The target is a carboxymuconolactone decarboxylase family protein from Campylobacterales.

Target sequence: SKSLSISFFVNDFLSANCFGDYYTRNGLDLKTRELLTLVYLISLGGVDNQVKAHISGNLNMGQSREDLLNIIAALIPYIGYPRALNAIAVLDGLTLKA

Starting binder: SSSALMRLIKVVAQIVAKLNKILGRNGPINDELASALEDVFDRLFDRLYDRVQSGDPPPEPLEDYDEVLEEIEAEARRHREERASSS

The two are predicted to dock like this:
Amino acid sequence: SKSLSISFFVNDFLSANCFGDYYTRNGLDLKTRELLTLVYLISLGGVDNQVKAHISGNLNMGQSREDLLNIIAALIPYIGYPRALNAIAVLDGLTLKA
Amino acid sequence: SSSALMRLIKVVAQIVAKLNKILGRNGPINDELASALEDVFDRLFDRLYDRVQSGDPPPEPLEDYDEVLEEIEAEARRHREERASSS
């Protein structure tokens, strides 16, 4: 019960700022949670092993290469090119055979 | 493909960019600290998942956000102090 405040903060803050329909309607599934984990790891920087593991996990959970590329590109205004390009290179290594 | 999901993704990136500024991080962090920060974010996402499953009302937003940031900041500071004291 004392931990419930953080869940309300995130949900309520995001709901007030345009995200509430997603959370209140469908709940947070494991696929979405894995994607958010990948997003913050890419944004942190300097955690290449963790980024690689979570890109692989997201692909295994059904995210496509194209969806992940679009997500990473959308991060550029907030995290800059070096972190985004690093994540793209990791994704290419896992998704491109040639 | 949901626009709500994409906005959430961007907010998460903004939070982490703010944390990087506050913590003064330069260059890569070790896997142990990365795992500790992952644990904090997993607890955040687990609590959100549990609240939606239980149907409880959402909490006060600013109070919980500050607590998460303080926890992450303290963990990162502890790691920096350990590196500095190993000289």

Every structure and effect described here comes from computer prediction, not from measurement.

The binder's A13 lightly brushes the target's V39, S43, L75, Y78 and I79, and its E63 grazes target F9. Would A13S with E63N tighten or loosen the grip? Loosen it greatly, the prediction says, and no reliable pose emerges. A hydroxyl may be unwelcome among the mostly nonpolar neighbors of position 13, but either substitution could be responsible.

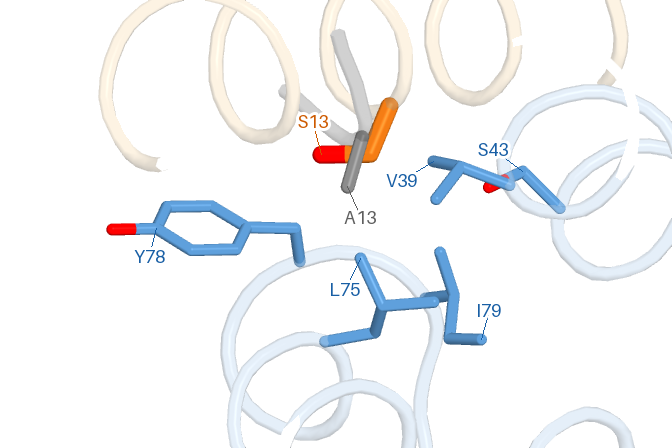
A13S beside target V39, S43, L75, Y78 and I79, with the old side chain gray, the new one orange and target residues blue. Throughout, dashed lines are the polar contacts of just the one model drawn; the text counts only contacts that most of the models share.

Binder E38 rests against target Y40, and binder F45 against target R33, L36 and Y40. What do E38H and F45M together mean for engagement? Probably no change in predicted engagement, so the starting design remains the baseline. In a shifted pose, H38 hydrogen-bonds to target Q50 and M45 meets target F19 and R33. Gains and losses may cancel.

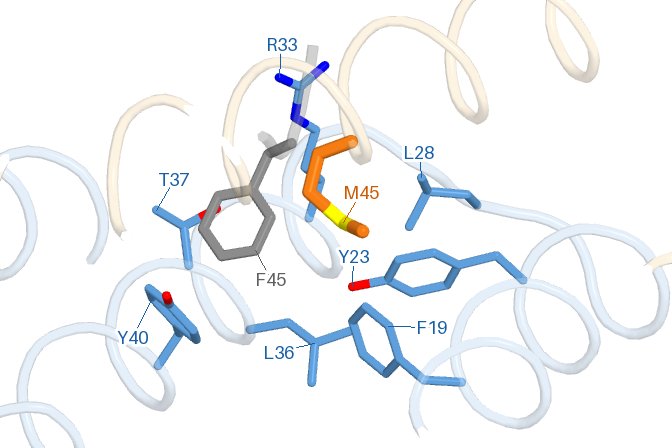
F45M among target residues including F19, R33, L36 and Y40.

Does E38Q alone, at that same contact with target Y40, leave binding intact? Yes, and predicted binding improves, making this the baseline. Q38 only skims target T37 and Y40, but the binder resettles: its A34 backbone hydrogen-bonds to Y40, and its D31 reaches target Q50. A neutral amide may be easier to bury here than a charge.

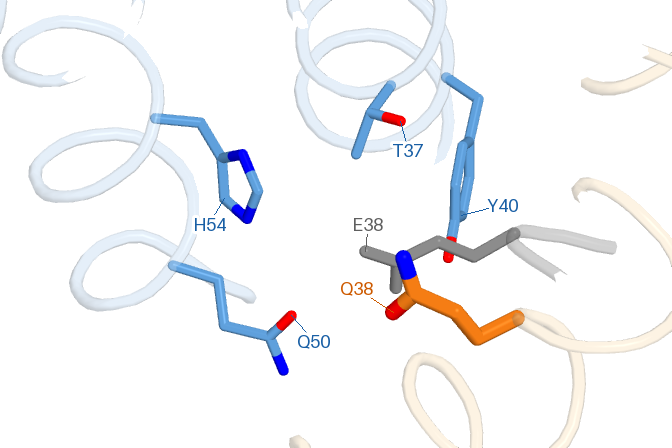
E38Q with target T37, Y40, Q50 and H54.

So, D31E, lengthening the binder residue that now lies against target Q50: good idea or bad? Neither, really. Modelled binding holds steady, and D31 stays. E31 touches target V47, N49 and Q50 and hydrogen-bonds to the last two, yet these extra contacts bring no evident benefit.

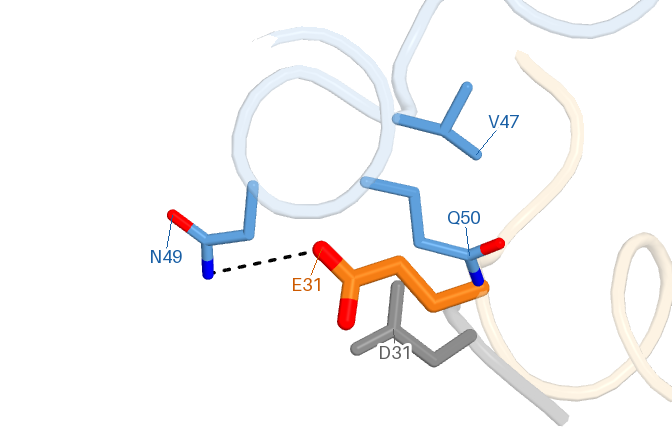
D31E with target V47, N49 and Q50.

Binder I9 nestles against target V39 and I71. Does binding drop with I9W? Yes, it is predicted to drop steeply, and the binder can no longer be placed with confidence. Tryptophan is hydrophobic too, but its rings are probably too bulky for a space that suits isoleucine.

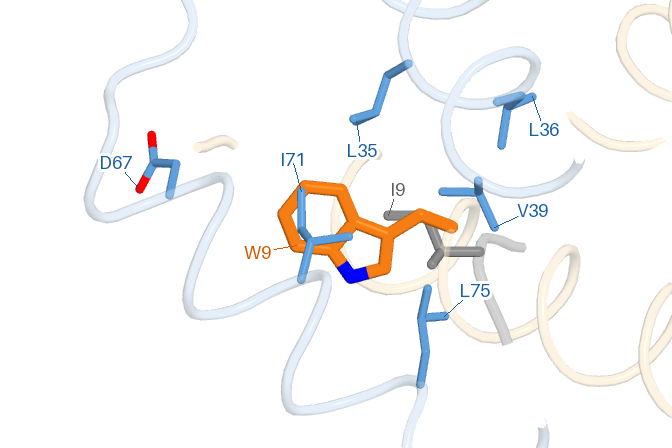
I9W laid onto the earlier pose, near target L35, V39, I71 and L75.

Binder L8 makes only faint contact with target L36. Would L8A firm up the hold or relax it? Relax it, by the computation. The pose moves, A8 grazes target C18, F19 and L36, and binder D31 and F45 lose their packing against target Q50 and T37, respectively. Leucine may help seat the helix more than its light contact suggests.

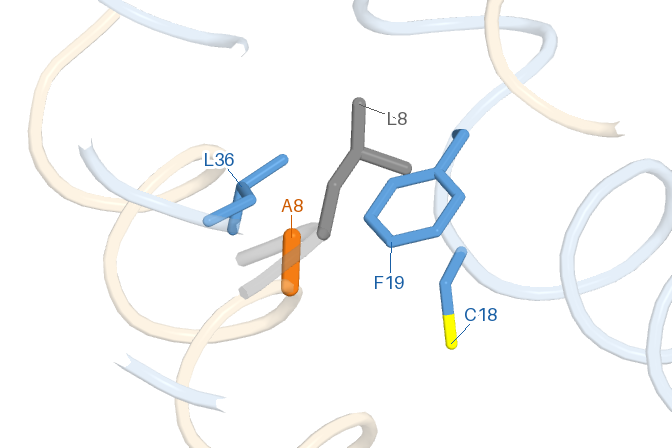
L8A with target C18, F19 and L36.

Binder L5 skims target T32 and L35, and binder L37 skims target Y40. What follows from L5T with L37K? Weaker engagement is expected. T5 keeps the same faint contacts, K37 finds no lasting partner, and binder A34 loses its hydrogen bond to Y40. Both substitutions make the surface more polar, which may be the cost, though this step cannot separate them.

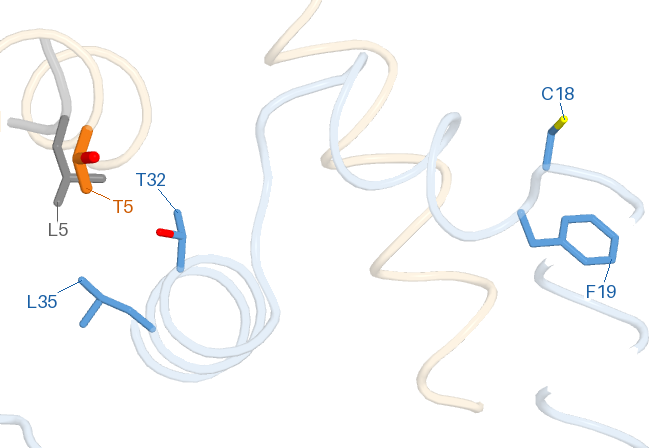
L5T with target C18, F19, T32 and L35.

Binder K10 lies against target Y78. Does binding survive K10R? Yes, essentially untouched in the prediction, and the baseline keeps lysine. The pose shifts, but arginine leans on the same ring, plausibly because one long, positive side chain can stand in for another.

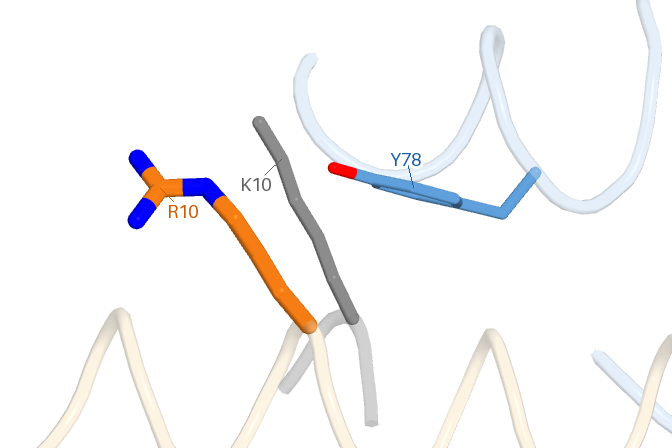
K10R beside target Y78.

How about D42Q, where the binder's aspartate just reaches target R33: good move or bad? Good move. Predicted affinity rises, and Q42 joins the baseline. In an adjusted pose, it packs against R33 and hydrogen-bonds to both R33 and target T37. Glutamine's longer reach, and its ability to donate as well as accept hydrogen bonds, seem to outweigh the lost negative charge.

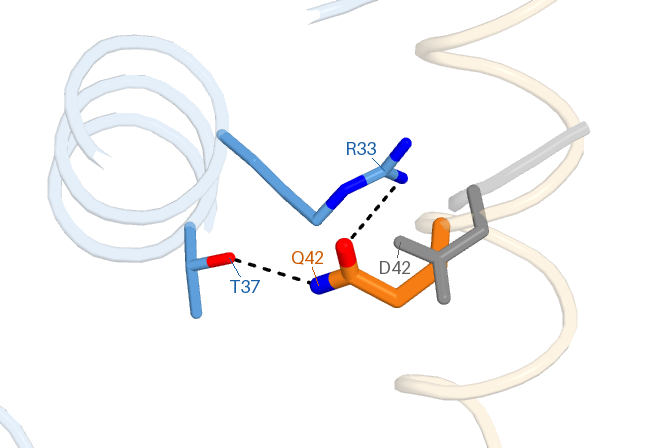
D42Q with target R33 and T37.

Binder A17 has a glancing contact with target Y78. Does binding fall with A17V? No, it is predicted to climb, and the substitution is kept. V17 presses against target I79, while binder N20 trades a hydrogen bond to the backbone of target S43 for one to target R83. The two added methyl groups probably cover nonpolar surface beyond alanine's reach.

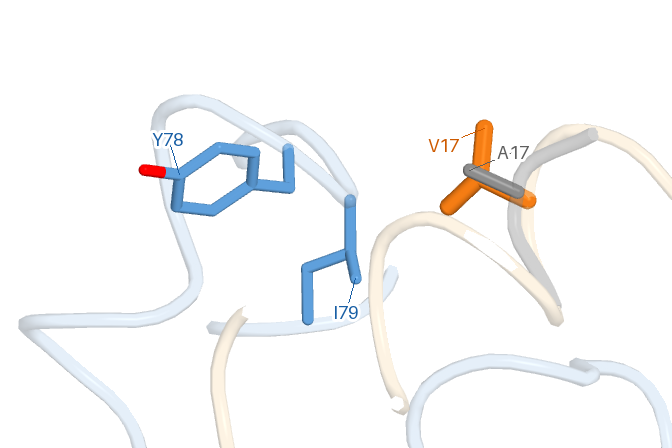
A17V with target Y78 and I79.

Back at the binder lysine resting on target Y78, would K10I tighten or loosen the grip? Loosen it, as modelled. I10 still meets Y78, and binder N20 switches back from target R83 to the S43 backbone. The local contacts do not explain the loss, though branching close to the backbone may sit poorly at this point in the helix.

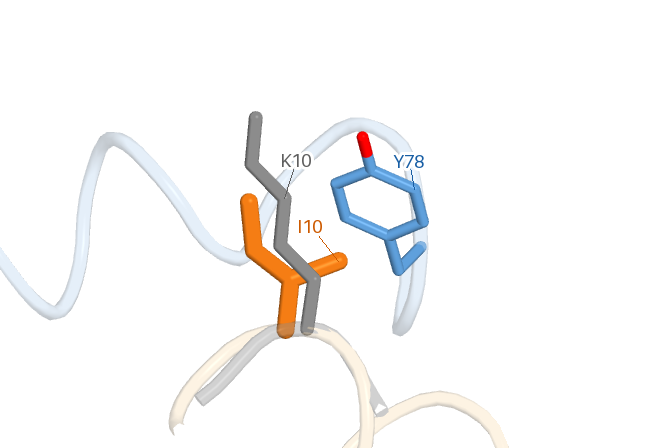
K10I beside target Y78.

Binder Y49 covers G27 and L28 in a target loop. What does Y49Q do to engagement? It is expected to weaken it severely. Q49 only brushes target L28 and R33, the pose moves, and binder N20, A34 and Q42 each lose a hydrogen bond. The broad aromatic ring likely anchors this end of the second helix as a flexible amide cannot.

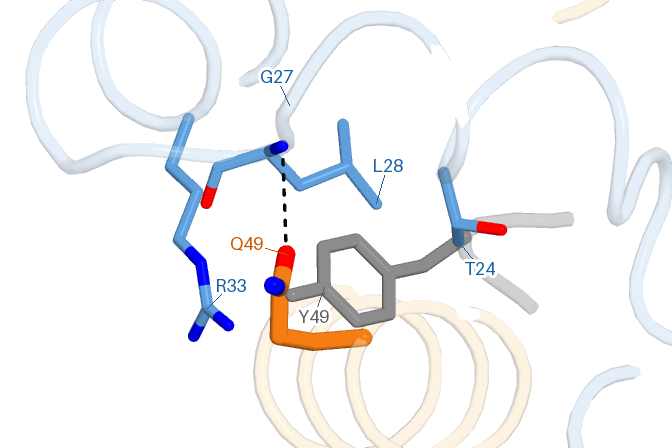
Y49Q with target T24, G27, L28 and R33.

Binder I9 sits against target V39 and I71, and I29, in a binder loop, against target L44. Does I9K with I29W leave binding intact? No, predicted binding is badly impaired, with no trustworthy pose. Burying a charge among hydrophobic residues is a likely cause, although the bulk of W29 may also contribute.

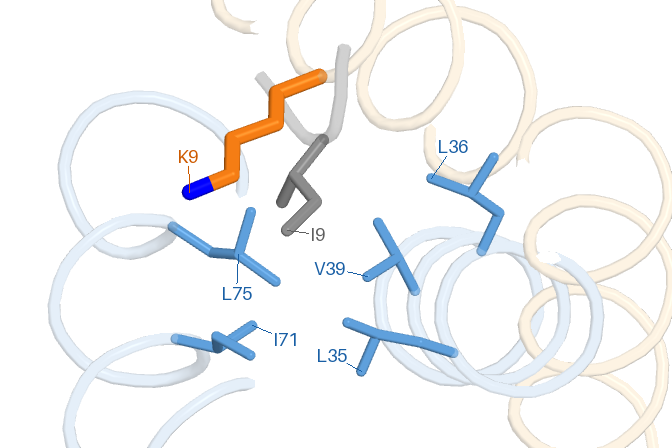
I9K laid onto the earlier pose, near target L35, V39, I71 and L75.

And K10A, removing most of the binder side chain that lies on target Y78: help or harm? Neither, really. Computed binding holds, and the baseline is unchanged. A10 still contacts Y78, as does binder A13 now. Since alanine and arginine are both tolerated, isoleucine's trouble was more likely its shape than the missing charge.

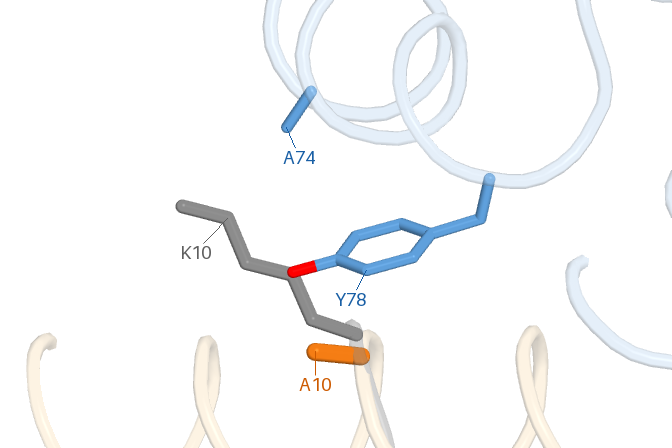
K10A with target A74 and Y78.

Binder S35 hydrogen-bonds to target Q50, and binder F41 rests on target Y40. Does binding drop with S35V and F41M? No, it climbs in the prediction, and both enter the baseline. V35 packs against Q50, M41 stays on Y40, and binder D31 gains contact with target V47 and a hydrogen bond to target N49. A closer fit may repay the lost serine bond, but neither substitution can be credited alone.

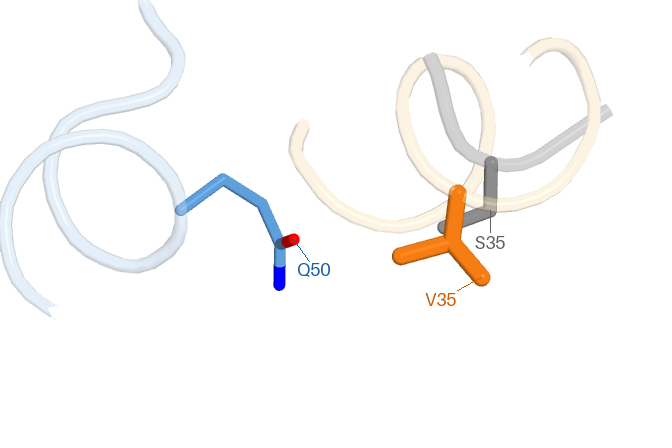
S35V beside target Q50.

Binder A13 still sits lightly among target V39, S43, L75, Y78 and I79. Would A13V strengthen or slacken the hold? Slacken it sharply, according to the prediction. V13 does pack against L75 and Y78, but binder V17 slips from I79 to Y78, and binder A34 loses target V47. Valine probably acts as a wedge where there is room only for something small.

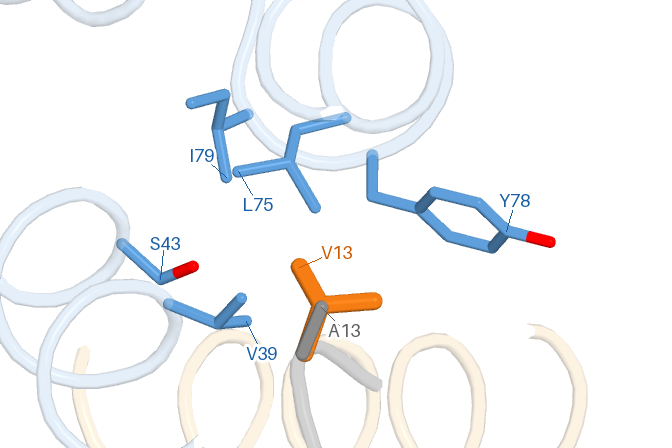
A13V among target V39, S43, L75, Y78 and I79.

Binder N20 hydrogen-bonds to the backbone of target L44. What is the consequence of N20R? Probably no change in modelled engagement, so N20 stays. R20 packs against L44 instead and brings its positive charge near target R83. The new packing may offset the lost bond and the repulsion.

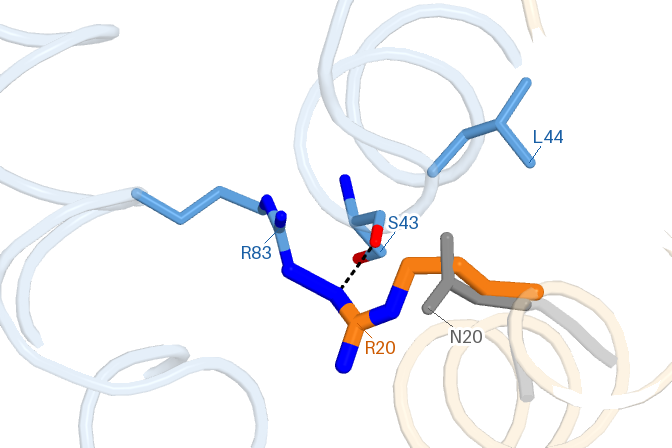
N20R with target S43, L44 and R83.

The best design carries A17V, S35V, E38Q, F41M and D42Q. It has a confidently modelled interface and is predicted to bind far better than the start.

Final binder: SSSALMRLIKVVAQIVVKLNKILGRNGPINDELAVALQDVMQRLFDRLYDRVQSGDPPPEPLEDYDEVLEEIEAEARRHREERASSS

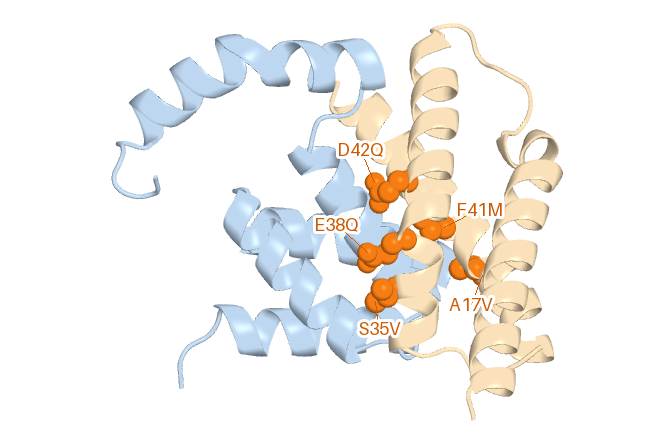
The final complex, with the target pale blue, the binder pale orange and the side chains that differ from the start as orange spheres.

What, then, does this target want? On the binder's first helix, the predictions favor aliphatic side chains sized to their places: L8 against target L36, I9 against target V39 and I71, V12 and V16 around target Y40, and V17 against target I79. Binder position 13 fares best as alanine, while position 10 accepts lysine, arginine or alanine.

On the second helix, they favor neutral amides at 38 and 42, which in the final model hydrogen-bond to target H54 and to target R33 and T37, respectively. They also favor V35 and M41 as a pair, and aromatic Y49 over target G27 and L28. Binder D31 and the A34 backbone add hydrogen bonds, and binder D46 forms a salt bridge with target R33.

The predictions argue against great bulk at binder position 9, valine at 13, isoleucine at 10, and trimming L8 or removing the ring of Y49. Less certainly, because the evidence comes from paired substitutions, they also discourage polar or charged residues at 5, 9, 13 and 37.